# Mutating a nanobody against a DUF1488 protein

The surface covered by this nanobody consisted mainly of one face of a helix, where small hydrophobic side chains lay among glutamates, and the loop leading into it. It belonged to the target, a DUF1488 domain-containing protein from Pseudomonadota. No binder described here was made or tested; all structures and binding effects were computed.

Target sequence: MTFRGDCKIEVSAYEISPNAWRAEVSILRVSDGEILLPRTTVRESINTYSNAGTALEVARAYAEAMITAGQFDCSPA

Starting nanobody: DVQLQASGGGSVQAGGSLRLSCVASQNVSSFFVVGWYRQVPGSQRERVALIALGLPSYAGSVEGRFTISRDNAKNSIYLQMNNLKPEDSAVYYCRAISFDDYWGQGTQVTVSS

Predicted complex (target, then binder):
């Protein structure tokens, strides 16, 4: 569970076949509970990773990059 | 089969600057995440700066002082480190992630007060 400003980043990973993991991410604003990014696969194309840790790291990195780029309003409502 | 070669570390006084480089043996544009981590002895590696979806992100302790960049033509990833503090002293490792993840062998940064 990771916070950037008023944004809470949640990541999850699941195995779709042996040694093939996918990652999902969601972002909500803590102050009002607004869902800024609903649960979304990290990329449109089905990308897989060899283990859960790698998948989680990619999902977290993508969310933090999007927030840093200003794609979501992480100021308190 | 992916090799990452980190360089550019050294010794500087607090307030100084260094630029780290990491050269990949394959096209850096093919990785989903590239970036830099650092480690002091006895601690886990910690994230410093990453590029994901073409967008940079930074650990809070370095934001505003460090800048990560990528040069696809040179298959290289850079970390510009300004206003260095003794707390930045560590071995810095570059990392690249596709299906698997890959690590460079590290470059030492030492900041003296």
């Amino acid at each position: 569970m990771t916070f950037r400003g008023d944004c809470k980043i949640e990541v999850s990973a699941y195995e779709i076949s042996p040694n093939a993991w996918r990652a999902e991410v969601s972002i909500l604003r803590v102050s009002d509970g607004e869902i800024l990014l609903p649960r979304t696969t990290v990329r449109e194309s089905i990308n897989t990773y060899s283990n859960a840790g790698t998948a989680l790291e990619v999902a977290r990195a993508y969310a933090e990059a999007m927030i840093t780029a200003g794609q979501f309003d992480c100021s308190p409502a | 089969d992916v090799q990452l070669q980190a360089s550019g570390g050294g010794s500087v006084q607090a307030g100084g600057s260094l630029r780290l480089s990491c050269v990949a043996s394959q096209n850096v544009s093919s990785f989903f995440v590239v970036g830099w981590y650092r480690q002091v002895p006895g601690s886990q590696r910690e994230r410093v700066a990453l590029i994901a979806l073409g967008l940079p992100s930074y650990a809070g302790s370095v934001e505003g002082r460090f800048t990560i960049s990528r040069d696809n033509a040179k298959n290289s990833i850079y970390l510009q480190m300004n206003n260095l503090k003794p707390e930045d002293s560590a071995v810095y490792y570059c990392r690249a992630i596709s299906f698997d993840d890959y690590w460079g062998q590290g470059t030492q940064v030492t900041v003296s007060s």

Residues are numbered sequentially along each chain, not by an antibody scheme. Each trial mutated the incumbent, meaning the best design so far, and was judged against it.

## Trial 1: Asp100Glu

Asp100, in the binder's CDR3 loop, hydrogen-bonded to target Ser50. Predicted binding by the Asp100Glu variant resembled that of the incumbent, so aspartate stayed. Glutamate made the same bond, suggesting that the site could accommodate a longer acid but had no use for the extra reach.

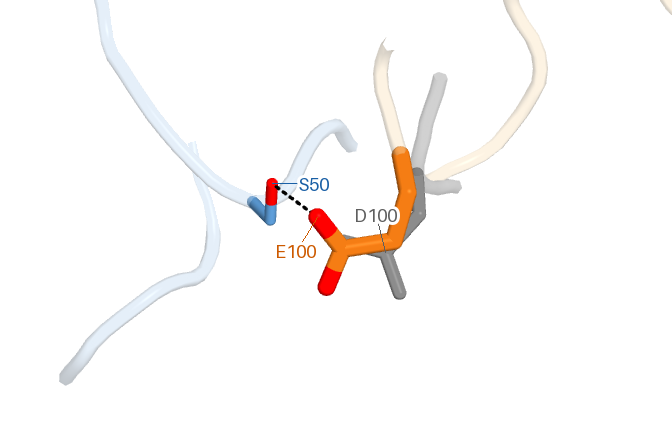
Asp100Glu beside target Ser50, with the old side chain in gray, the new one in orange and the target in blue. Only one of the repeated predictions is pictured each time, with dashes for its possible hydrogen bonds; the text goes by what most predictions agree on, which may be fewer bonds.

## Trial 2: Arg95Val

Arg95 of CDR3 only grazed target Glu57. Arg95Val rendered the binder less potent in the prediction and was dropped. The variant had no reliable modelled pose, so contacts could not explain the loss, though removing a positive charge near a glutamate may have cost some attraction.

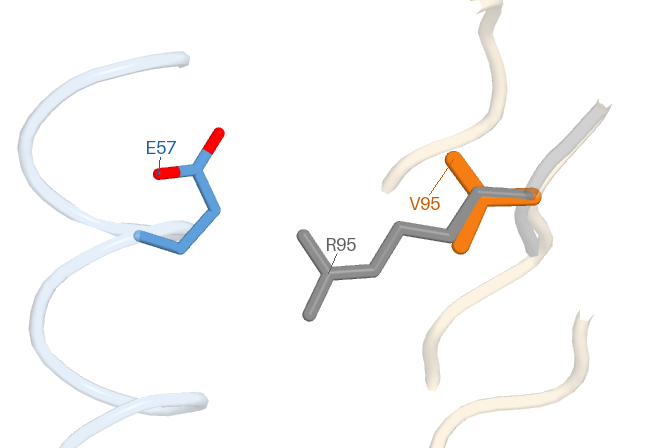
Arg95Val near target Glu57, with the variant laid onto the earlier design's pose.

## Trial 3: Leu53Val

Leu53 of CDR2 rested against target Tyr62. The computed effect of Leu53Val on binding was neutral, and leucine remained. Valine still reached the tyrosine, so a smaller hydrophobic group apparently sufficed.

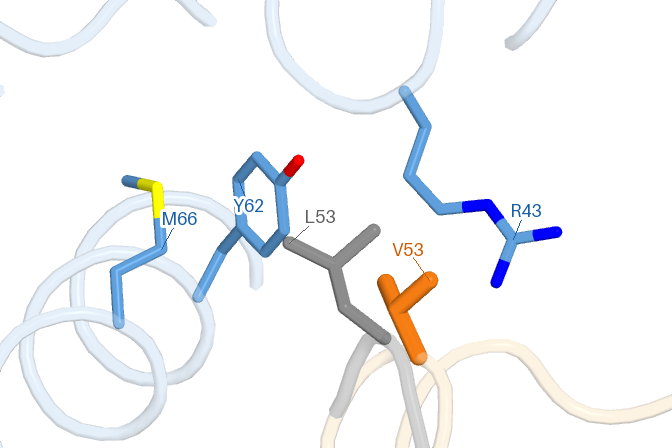
Leu53Val with target Arg43, Tyr62 and Met66.

## Trial 4: Ile97Asp

Ile97 of CDR3 lay against Val58 on the target helix. In the presence of Ile97Asp, modelled binding appeared diminished, and the incumbent stood. The variant could not be placed with confidence. Plausibly, a carboxylate was a poor partner for the nonpolar valine and was also repelled by nearby target Glu57.

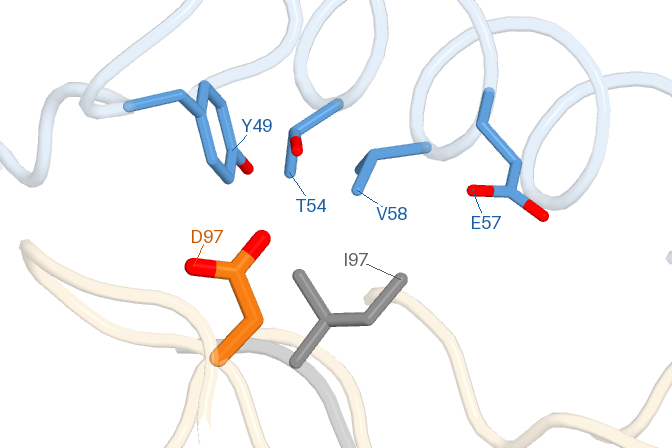
Ile97Asp among target Tyr49, Thr54, Glu57 and Val58.

## Trial 5: Ile97Gln + Ser98Ile

This trial changed both Ile97, the partner of target Val58, and its CDR3 neighbor Ser98, which brushed target Thr48 and Tyr49. Given Ile97Gln + Ser98Ile, the binder was expected to bind worse, and neither mutation was kept. Again no dependable pose emerged. A need for hydrophobic bulk at position 97 would fit both this result and the previous one, but Ser98Ile may have contributed.

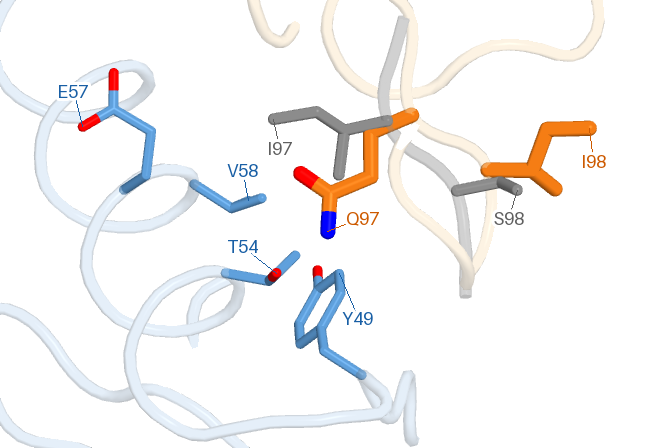
Ile97Gln + Ser98Ile laid onto the earlier design's pose, with target Tyr49, Thr54, Glu57 and Val58.

## Trial 6: Leu55Met

Leu55 of CDR2 covered target Ala65, Met66 and Ala69. Predicted binding by the Leu55Met variant was close to that of the incumbent, which was retained. Methionine touched both alanines and exchanged Met66 for Thr68, while binder Phe32 shifted from target Asn47 to Glu44. One hydrophobic arrangement seemed to have replaced another of similar worth.

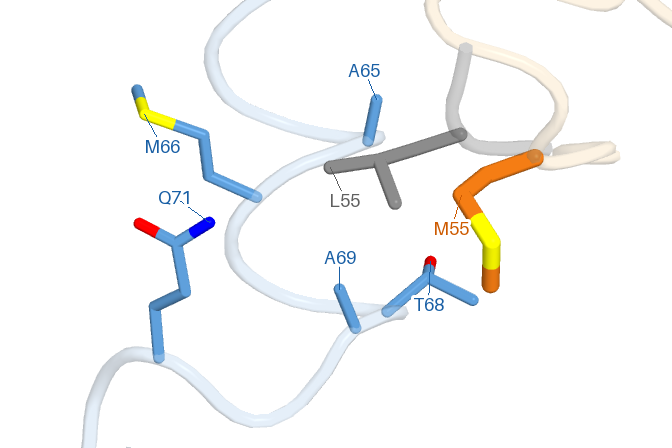
Leu55Met with target Ala65, Met66, Thr68, Ala69 and Gln71.

## Trial 7: Tyr58Trp

Tyr58 of CDR2 made only glancing contact with target Arg4. Tyr58Trp was predicted to render the binder more potent, and the variant became the incumbent. Tryptophan settled against target Thr68, its larger ring system probably covering helix surface that tyrosine could not reach.

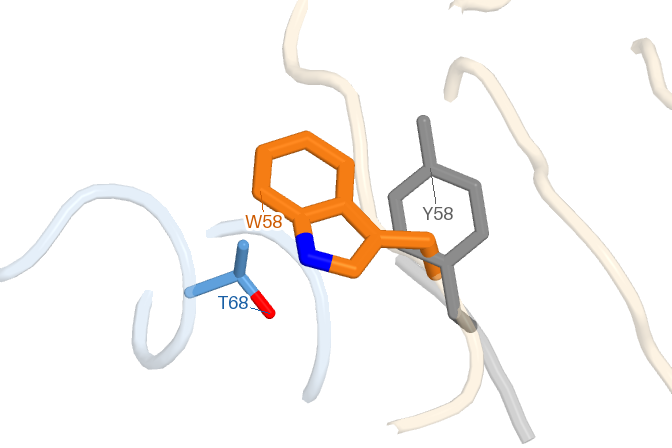
Tyr58Trp beside target Thr68.

## Trial 8: Ser57Thr

Ser57 of CDR2 sat against target Glu64 and Ala65. The computed effect of Ser57Thr was favorable, and it was carried forward with Trp58.

Threonine kept both contacts and hydrogen-bonded to target Thr68 and the backbone of Glu64. Its branched side chain may have held the hydroxyl in a useful orientation. The binder's framework also gained contacts: Tyr37 pressed against target Glu57, and Arg47 formed a salt bridge with that glutamate while lying along target Arg60.

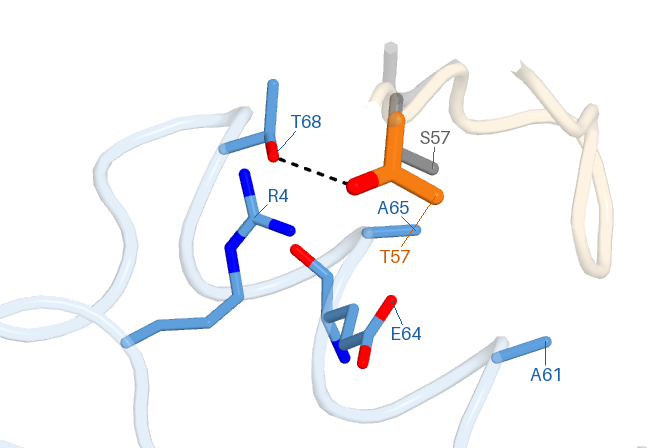
Ser57Thr with target Arg4, Ala61, Glu64, Ala65 and Thr68.

## Trial 9: Trp58Tyr

Binder Trp58 now leaned on target Thr68 and bonded through its backbone to target Arg4. With Trp58Tyr, which restored the original residue, modelled binding appeared greatly diminished, so tryptophan stayed.

Tyrosine lost Thr68 and scarcely reached Arg4. Packing shifted elsewhere too, with binder Tyr37 no longer resting on target Glu57. The reversal supported the inference that the larger ring helped to seat the binder.

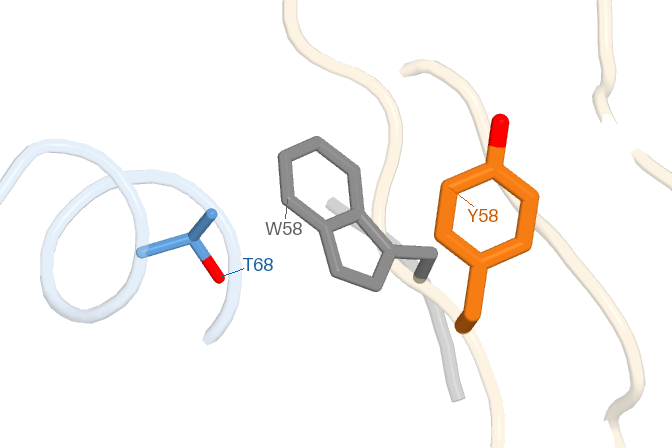
Trp58Tyr beside target Thr68.

## Trial 10: Val34Ile + Thr57Asn

Val34 of CDR1 had no consistent contact with the target, whereas Thr57 bonded to target Thr68 and the Glu64 backbone. Given Val34Ile + Thr57Asn, the binder was expected to bind far worse, and the pair was discarded.

Ile34 likewise found no steady partner. Asn57 traded threonine's bonds for one to the backbone of target Ala61. Binder Tyr37 and Arg47 lost their hold on target Glu57, and Arg47 approached the similarly charged target Arg4. The altered bonding may have shifted the binder, although this trial could not separate the two mutations.

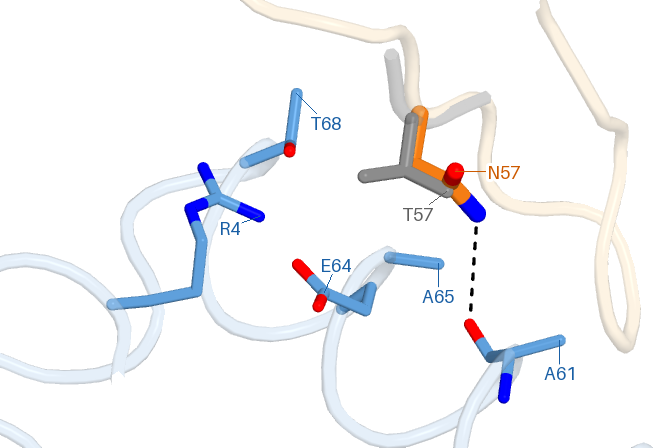
Thr57Asn with target Arg4, Ala61, Glu64, Ala65 and Thr68.

## Trial 11: Phe99Asn

Phe99 of CDR3 lay across target Thr48, Tyr49 and Ser50, with its backbone hydrogen-bonded to Ser50. Predicted binding by the Phe99Asn variant resembled that of the incumbent, and phenylalanine remained. Asparagine gave up the packing but preserved the backbone bonds, which suggested that the main chain mattered more here than the ring.

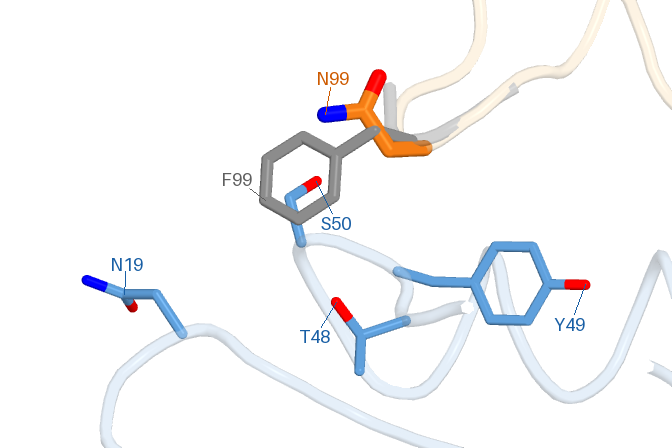
Phe99Asn with target Asn19, Thr48, Tyr49 and Ser50.

## Trial 12: Phe32Gln + Phe99Tyr

Both phenylalanines faced the target's loop, Phe32 of CDR1 touching Asn47 and Tyr49, and Phe99 spanning Thr48 to Ser50. Phe32Gln + Phe99Tyr rendered the binder more potent in the prediction, and both mutations entered the incumbent.

Gln32 stayed against target Tyr49 and hydrogen-bonded to it and to the backbone of target Ile46. Tyr99 retained packing with Tyr49 and Ser50 and the backbone pairing with Ser50, and added a bond to the backbone of target Asn19. Satisfying polar groups on these loops probably helped, but neither mutation was tried alone.

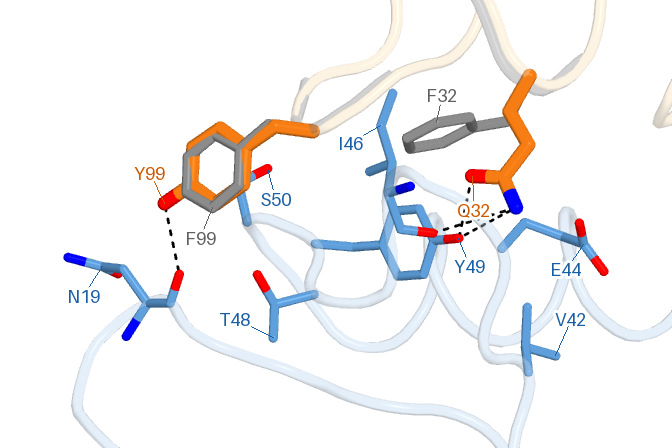
Phe32Gln + Phe99Tyr with target residues including Asn19, Ile46, Tyr49 and Ser50.

## Trial 13: Leu50Arg

Leu50 of CDR2 lightly touched target Glu57 and Ala61. The computed effect of Leu50Arg was detrimental, and leucine was kept.

The new arginine nevertheless formed salt bridges with target Glu57 and Glu64 and rested on Ala61. Meanwhile, binder Arg47 lost its own bridge to Glu57 and moved from the vicinity of target Arg60 toward Arg4. The binder's arginines may have competed for one glutamate, and burying a charge may have cost more than the bridges repaid.

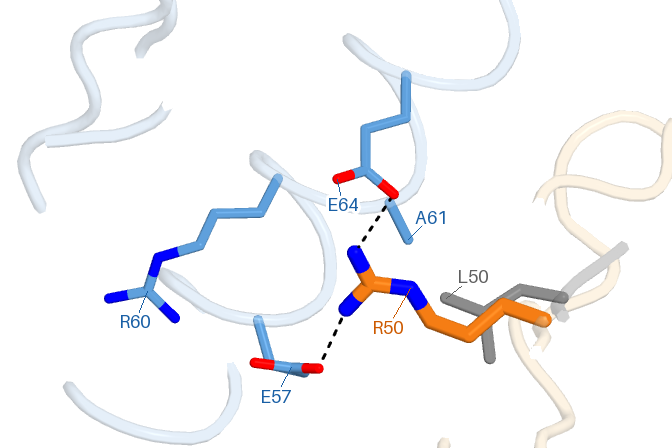
Leu50Arg with target Glu57, Arg60, Ala61 and Glu64.

## Trial 14: Trp58His

Binder Trp58 met target Thr68 with its ring and target Arg4 with its backbone. In the presence of Trp58His, modelled binding appeared diminished, leaving the incumbent in place. Histidine kept the backbone bond but missed Thr68, and neighboring Thr57 lost its hydrogen bonds to the helix. Like tyrosine, histidine was probably too small to stand in for tryptophan.

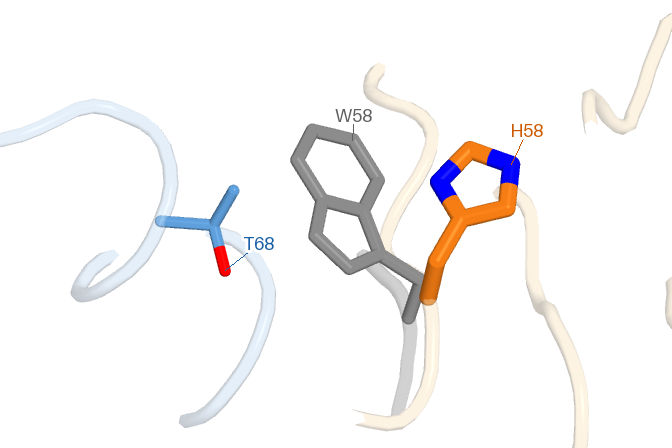
Trp58His beside target Thr68.

## Trial 15: Thr57Val

Binder Thr57 nestled against target Glu64 and Ala65 while bonding to the Glu64 backbone and Thr68. Given Thr57Val, the binder was expected to bind worse, so threonine stayed. Valine preserved the packing without the bonds. Because it has nearly the same shape, with a methyl in place of the hydroxyl, the comparison pointed to the hydroxyl as the useful feature.

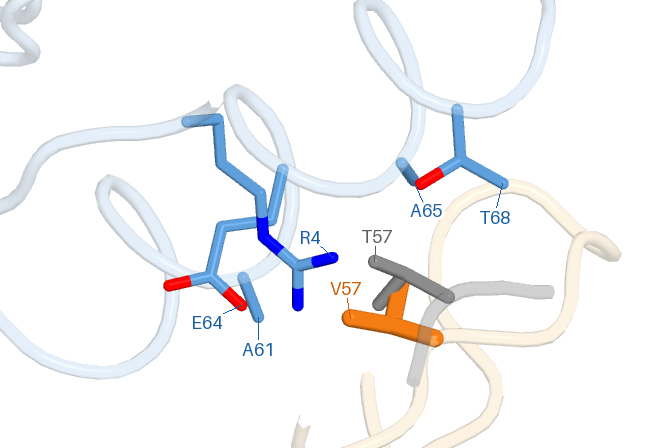
Thr57Val with target Arg4, Ala61, Glu64, Ala65 and Thr68.

## Trial 16: Ser30Arg

Ser30 of CDR1 just skimmed target Ile46. Predicted binding by the Ser30Arg variant was much like that of the incumbent, and the mutation was not adopted. Arginine's contact was equally faint, so this position probably lay too near the rim to matter much.

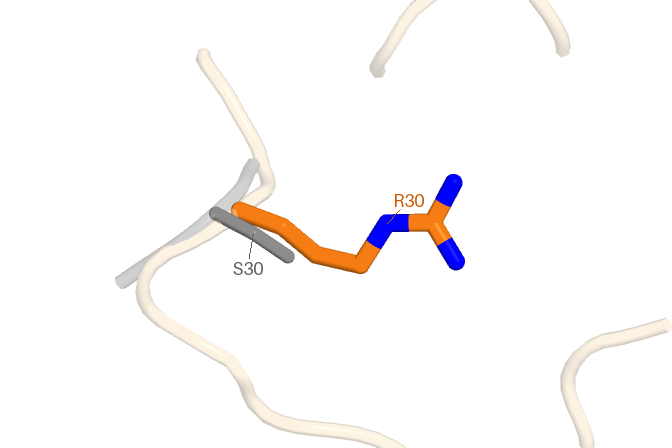
Ser30Arg, with no target residue close enough to be drawn.

## Trial 17: Thr57Asn

Binder Thr57, with its bonds to target Thr68 and the Glu64 backbone, was changed to asparagine, this time alone. Thr57Asn was predicted to render the binder less potent and was rejected.

Asparagine again bonded to the backbone of target Ala61 instead, and binder Tyr37 and Arg47 again lost their bonds to target Glu57. That disruption therefore seemed not to require Val34Ile. The larger loss in trial 10 could not be assigned to Val34Ile with certainty, because the incumbent had since changed.

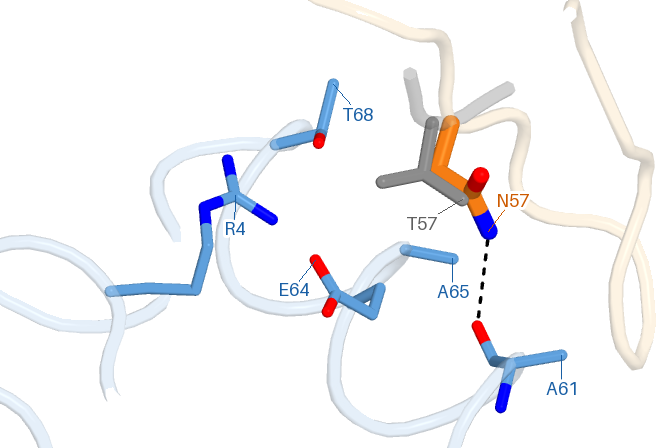
Thr57Asn with target Arg4, Ala61, Glu64, Ala65 and Thr68.

## The resulting design

The best design carried Phe32Gln + Ser57Thr + Tyr58Trp + Phe99Tyr. It was predicted to bind far better than the starting nanobody, and its interface was modelled with confidence.

Final sequence: DVQLQASGGGSVQAGGSLRLSCVASQNVSSFQVVGWYRQVPGSQRERVALIALGLPTWAGSVEGRFTISRDNAKNSIYLQMNNLKPEDSAVYYCRAISYDDYWGQGTQVTVSS

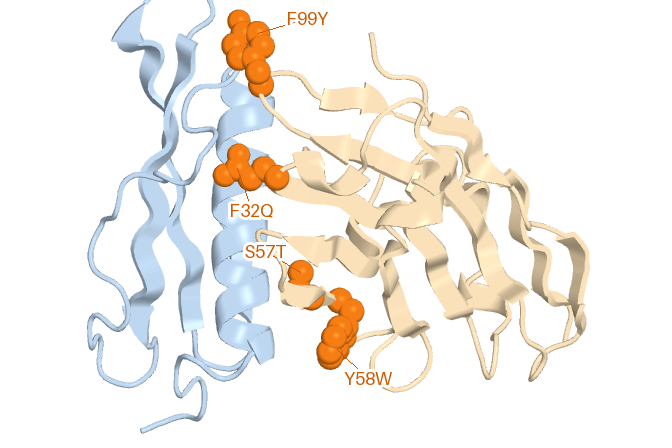
The whole final complex, with the target in pale blue, the binder in pale orange and the side chains that differ from the start as orange spheres.

## What this target wants from a binder

Along the helix, the predictions favored threonine at binder position 57, bonding to target Thr68 and the Glu64 backbone, and tryptophan at 58, covering Thr68. They also favored keeping hydrophobic Ile97 against target Val58, and Tyr37, Arg47 and Arg95 around target Glu57. At the target's loops, they preferred the hydrogen-bonding pair Gln32 and Tyr99 to two phenylalanines, with the backbone of position 99 paired to target Ser50. Binder positions 30, 53, 55 and 100 each tolerated the one alternative tried, without gain.

The predictions disfavored smaller rings at binder position 58, serine, valine or asparagine at 57, an acid and possibly other polar residues at 97, and valine in place of Arg95. They also disfavored arginine at 50, where new salt bridges came at the expense of an existing one.